The binder covers a patch of HisH, a subunit of imidazole glycerol phosphate synthase, where strands present methionine, tryptophan, histidine and tyrosine side chains and neighboring loops add arginine, lysine and glutamine. The structures and binding changes that follow are a computational model's predictions, not experimental observations.

Target sequence: MKVVVIDSGTGNLASARRGLEIAAGRAGLDAKVIASADPLDVRNADRIVLPGQGAFADCARGIAAIEGMRGAIEEGVAAGKPFLGICVGMQLMAERGLEHEGAPGFGWIKGEIAPISCPGLRLPQMGWNGLDFTSTGCVHPLLNGLQADDHAYFVHGYALRDGDQAQILATTEYGGPVVAMVASGNRAGTQFHVEKSQEVGLRILQNFMVWTPEGTSGS

Starting minibinder, 93 residues: MNEELYFQISSIIYQASKGSKIKEGKEAANKFVDEEVGEIMKNENPTAEDFLKALEKLPRKVLLLPGGEELSDEEFEEAVEKLREEIKEVFEQ

The two are predicted to dock like this:
């Protein structure tokens, strides 16, 4: 199995790669995890991971600056390859981001990325926070073996707004419910840094490595 | 702000709170981190001593036993001393 961690110029590539390698080992999988900025590596991979940090528009521009990368991602996802977006990589799955002048996302997840509404609380949210699973999340393979009240590591000032409840797997409490995890078909994303979330994060990555979503057939 | 340092310090305190398996301990840890560690991180060059001093304010309920019981005074001081050692290691490279 080949897993590509996309190097779009941002994100903690080393932590993502290491977390996926450990997760594959725990799952008993013979997996090769590579970090790459080459669209051919995305086309040849069995699974796609997109990390990202910083502003939505900057991450979108980082992908656009690599000729053929957006196409390779979209074609891989359309072919049924499992996809995981991390932090801003999850945000790019939305319809658009509102930071600065705004920018379109991949449009896979309903809603837009907007500032967190949390009067009296500090932005960005930085630290460990608990996960509240939705009814969809409770039965989703990516959350197998996890419990409500498990904590993950968050660093973000923007989050998904006006999402589709059927696509939201988990929220976190930060001045109200804030979307923490999403999925639609073979596409999933975490607002938290799954690659830094220690045992909770490793369990989610292990679940991702064995995940067989609908649409992963060879068509 | 040094996000990697913040991650390392907050993780030490969060990990210490996991032993209780109750929400109250984790919430106390998160509040302590947000208020005390967050304030220290506003400085450009925080030192190990800044965090060691902040641990003097660590709420006892961060370190509850699995049933929600508090540690004895001796047990609590031993746990806090372990946290001090872990923080010093972050700065020692």

The binder's first helix lays M1, E3 and Y6 against target M126, F7 against Y153 and K196, and S11 and Y14 against W128, while Q15 reaches Q198. Its second helix offers N30 to the W128 backbone. Salt bridges join binder E4, K26 and D34 to target K196, D149 and R122, respectively. Each round alters the working design, the best so far.

## Round 1: E4H and D34S

Do E4H and D34S cost us anything in binding to HisH? Yes, the predicted loss is large. Binder E4 and D34 pair with the target's positively charged K196 and R122, and neither histidine nor serine supplies a negative charge. No reliable bound arrangement emerges, so we cannot inspect the new contacts or divide the blame.

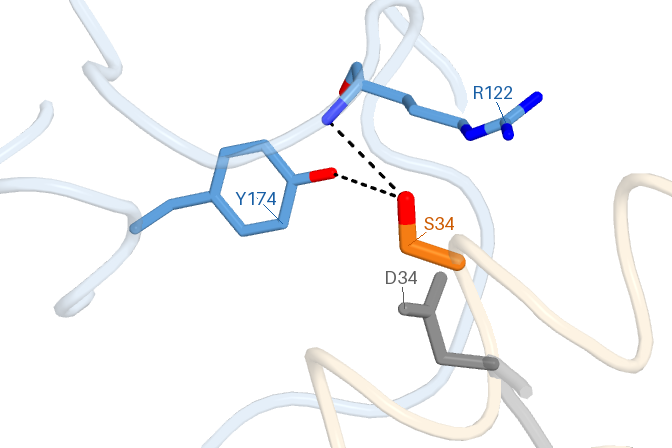
D34S near target R122 and Y174, with the old side chain gray, the new one orange and target residues blue. Dashes in these pictures mark polar contacts in a single prediction; some don't hold up in repeat predictions, and the text doesn't count them.

## Round 2: E3R and E4R

Is the variant with E3R and E4R worse at binding than the working design? Yes, it is predicted to be far worse. On the first helix, E3 rests against target M126 and E4 pairs with K196. Arginines here could repel that lysine, but the model cannot place this binder with confidence, so repulsion remains a guess.

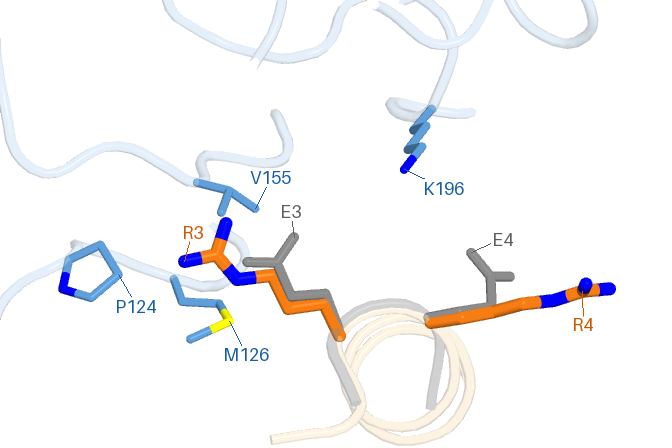
E3R and E4R with target P124, M126, V155 and K196.

## Round 3: F7K and D34E

Would you expect F7K with D34E to help the binder engage its target? No, the prediction is that they hinder it severely, leaving no trustworthy bound structure. D34E keeps the charge facing target R122 but lengthens its reach. F7K puts a positive charge where a ring lay against target Y153 and K196. That seems the harsher change, though the pair cannot prove it.

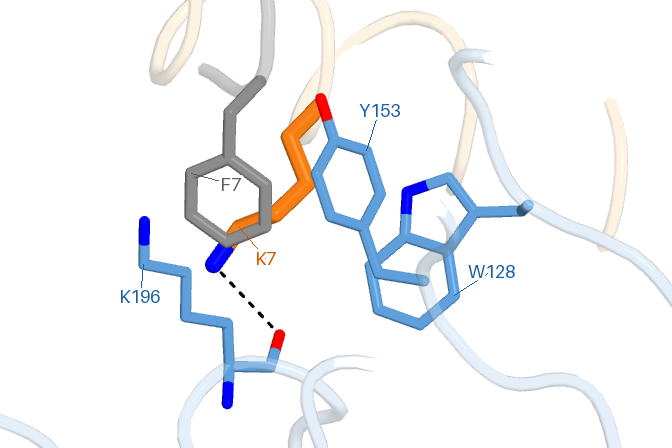
F7K with target W128, Y153 and K196.

## Round 4: E4R and D34P

Where does the variant with E4R and D34P land relative to the working design? Far below it in predicted binding, again with no dependable placement. The acids that paired with target K196 and R122 are gone, and proline may also distort the binder's second helix.

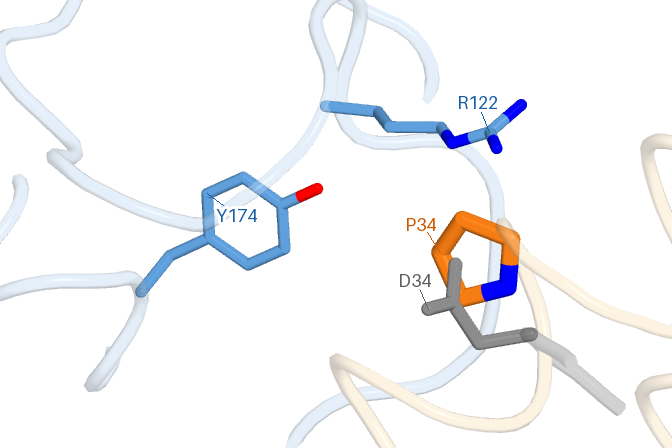
D34P with target R122 and Y174.

## Round 5: Y6M and N30E

True or false: Y6M and N30E would cost the binder some binding. True, the model predicts a loss. Methionine still touches target M126 but gives up tyrosine's hydrogen bond to that residue's backbone. E30 bonds to target H151 instead of the W128 backbone, and binder S11 and Q15 stop packing against W128 and Q198. New hydrogen bonds, from binder F7 to Y153 through the backbone and from D34 to Y174, apparently fail to compensate.

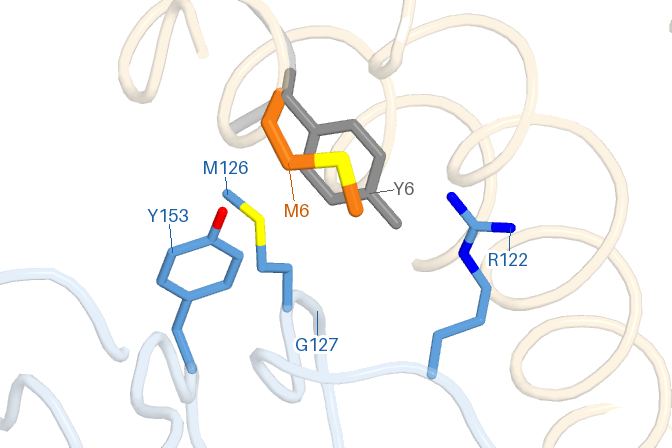
Y6M with target R122, M126, G127 and Y153.

## Round 6: M1L and E4Y

Do M1L and E4Y make a gain-of-affinity pair? No, predicted affinity is about unchanged. M1, in the binder's opening loop, touched target M126, and E4 paired with K196; neither replacement keeps a lasting contact. The binder sits differently, which may explain how it copes without that salt bridge. We keep the starting design.

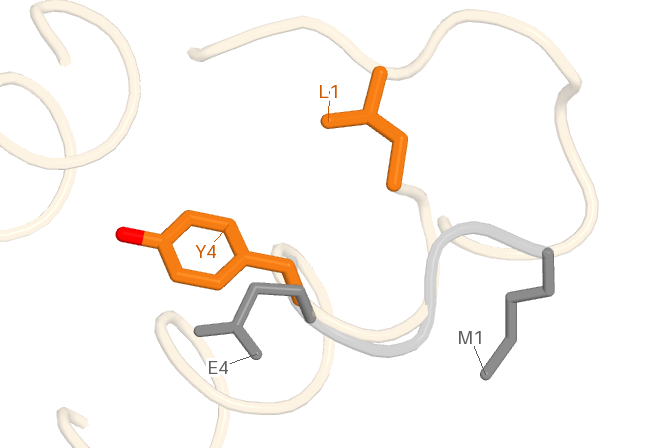
M1L and E4Y, with the old binder laid onto the new pose and no target residue close enough to draw.

## Round 7: S11T and Y14F

Do S11T and Y14F cost us anything in binding? No, they bring a large predicted gain. Threonine keeps serine's hydrogen bond and packing with target W128 and also touches Q198, plausibly through its extra methyl group. F14 lies against W128 and H151 as tyrosine did. Binder Y6 and Q15 lose their hydrogen bonds to the M126 backbone and Q198, yet the pair prevails and enters the working design.

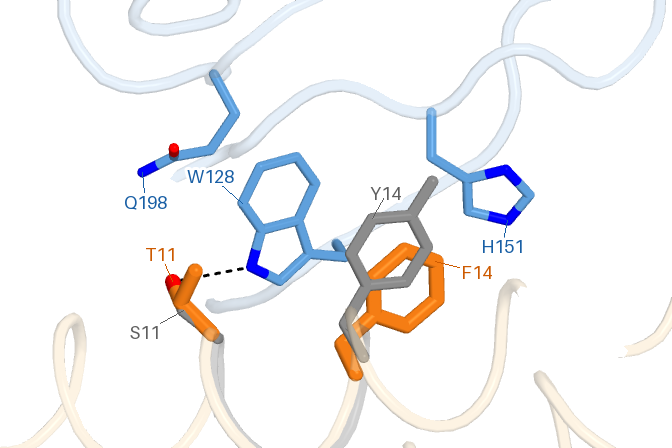
S11T and Y14F with target W128, H151 and Q198.

## Round 8: F14M

Is the F14M variant worse at binding than the new working design? Yes, far worse in the model. Methionine still touches target W128 and H151, but a flexible chain probably fits their rings less well than a flat ring does. Binder T11 loses its hydrogen bond to W128, and K26 its salt bridge to D149, despite new contacts from binder Y6, S10 and Q15.

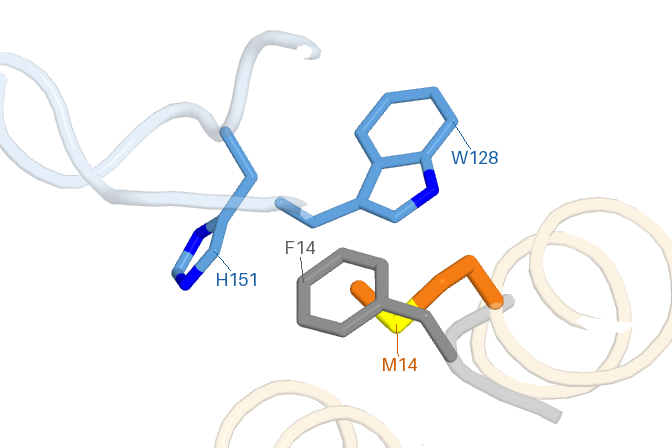
F14M with target W128 and H151.

## Round 9: N30D

Would you expect N30D to help engagement? No, it is predicted to hinder it greatly. Asparagine hydrogen-bonds to the target's W128 backbone, whereas aspartate only grazes that residue, and binder T11 slips off Q198. The side chains are similar in size, so the likely difference is asparagine's neutral amide, which can donate a hydrogen bond.

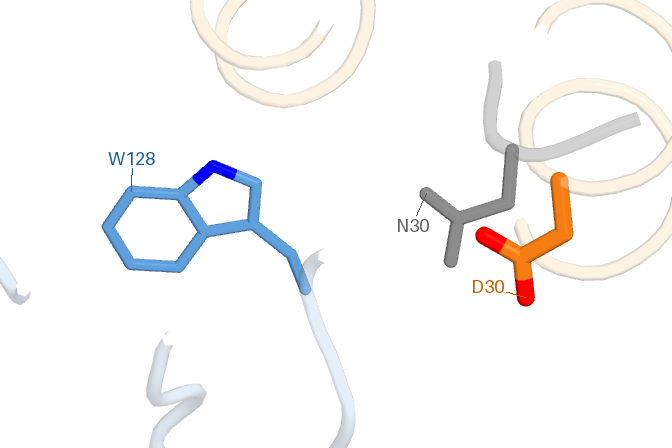
N30D with target W128.

## Round 10: A79K

Where does A79K land relative to the working design? Above it in predicted binding, so we carry it forward. Position 79 lies on the binder's fourth helix, and neither alanine nor lysine holds a steady contact with HisH. The contacts do not explain this gain.

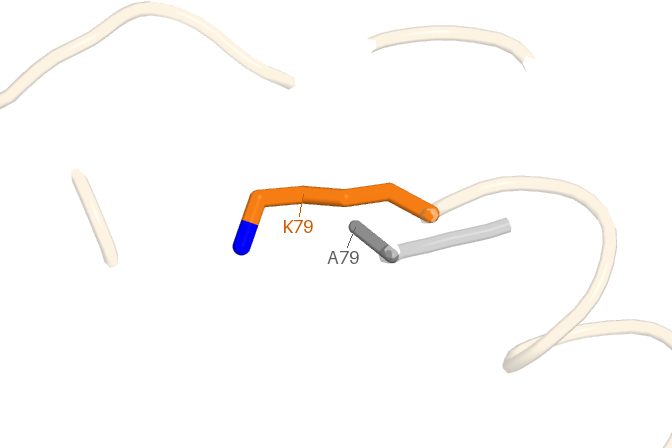
A79K, with no target residue close enough to draw.

## Round 11: F14Y

True or false: F14Y would cost some binding. True, predicted binding falls. Both rings lie against target W128 and H151, so the contacts reveal no cause; perhaps the hydroxyl sheds water without finding a partner. This reversal suggests that Y14F contributes to the gain in round 7.

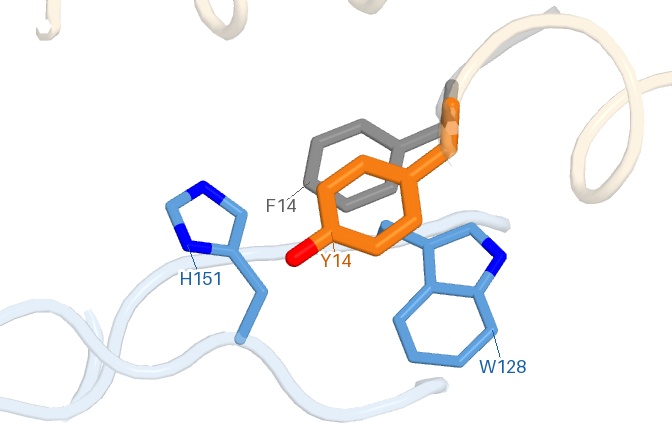
F14Y with target W128 and H151.

## Round 12: F7L

Is F7L a gain-of-affinity replacement? No, it sharply reduces predicted affinity. Leucine keeps phenylalanine's partners, target Y153 and K196, and binder E3 and Q15 even gain contact with M126 and Q198. A broad aromatic face probably covers the tyrosine ring and lysine's carbon chain better than a branched side chain can.

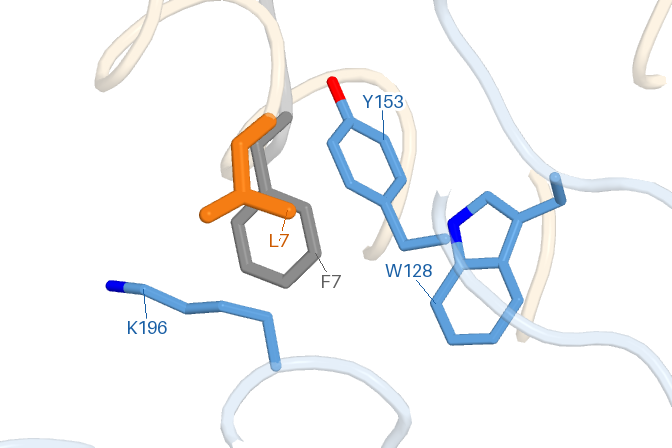
F7L with target W128, Y153 and K196.

## Round 13: F14L and N30H

Do F14L and N30H cost us anything? Yes, a great deal of predicted binding. L14 touches target W128 but no longer H151, while H30 leans on H151 in place of bonding to the W128 backbone. Binder T11 also loses W128. Binder E3 takes over the K196 salt bridge from E4 and meets M126 and V155, apparently too little to offset the weakened hold around the tryptophan.

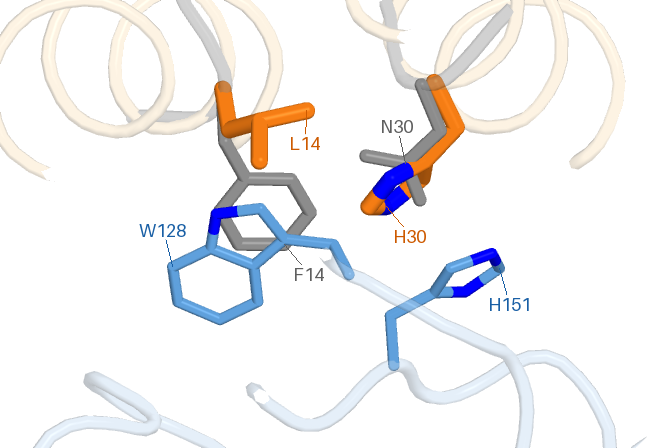
F14L and N30H with target W128 and H151, the old binder laid onto the new pose.

## Round 14: F7I

Is the F7I variant worse at binding than the working design? Yes, much worse by prediction. Isoleucine still meets target Y153 and K196, but the binder shifts: M1 leaves M126, E4 loses its salt bridge to K196, and T11 loses its hydrogen bond to W128. As with leucine, being hydrophobic seems insufficient here.

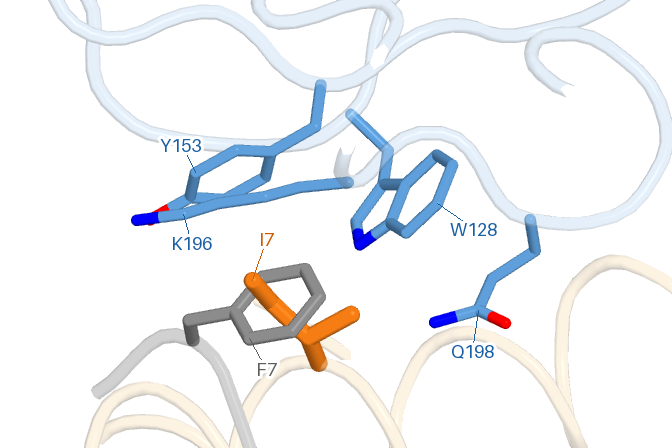
F7I with target W128, Y153, K196 and Q198.

## Round 15: F7Y and K26S

Would you expect F7Y with K26S to help engagement? Yes, the model says they should, and both join the working design. Tyrosine keeps a ring against target Y153 and K196 and adds hydrogen bonds to the K196 backbone and Q198, while binder E3 settles against M126. On the second helix, S26 gives up the salt bridge to target D149 and only brushes H151. The new bonds are a plausible source of the gain, but neither replacement is tested alone.

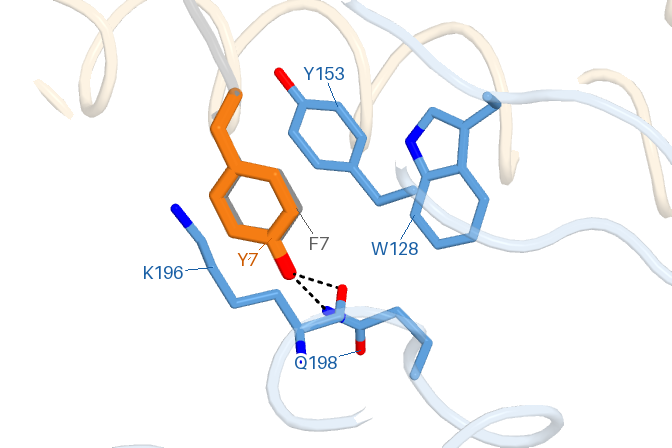
F7Y with target W128, Y153, K196 and Q198.

## What this surface wants

The best design overall carries F7Y, S11T, Y14F, K26S and A79K. It is predicted to bind far better than the start, with a confidently modelled interface.

Final sequence: MNEELYYQISTIIFQASKGSKIKEGSEAANKFVDEEVGEIMKNENPTAEDFLKALEKLPRKVLLLPGGEELSDEEFEEKVEKLREEIKEVFEQ

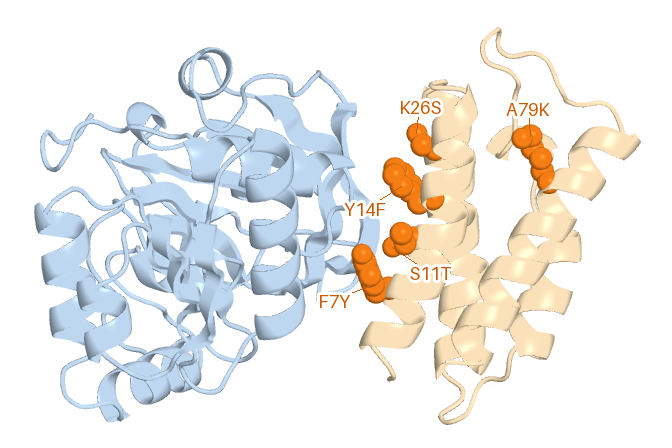
The final complex, with the target pale blue, the binder pale orange and side chains that differ from the start as orange spheres.

The predictions favor aromatic rings at binder positions 7 and 14. Position 7 lies against target Y153 and K196, where tyrosine's hydroxyl can find partners; position 14 lies against W128 and H151, where phenylalanine does best. Between them, the favored design has a small, polar threonine at 11, touching W128 and Q198. Asparagine at 30 reaches the W128 backbone, and lysine at 79 helps for reasons unknown.

Keeping E4 and D34 opposite target K196 and R122, and Y6 against M126, is prudent, though these positions change only in pairs. The salt bridge to D149 appears dispensable. Above all, the predictions argue against non-aromatic side chains at 7 or 14 and an acid at 30.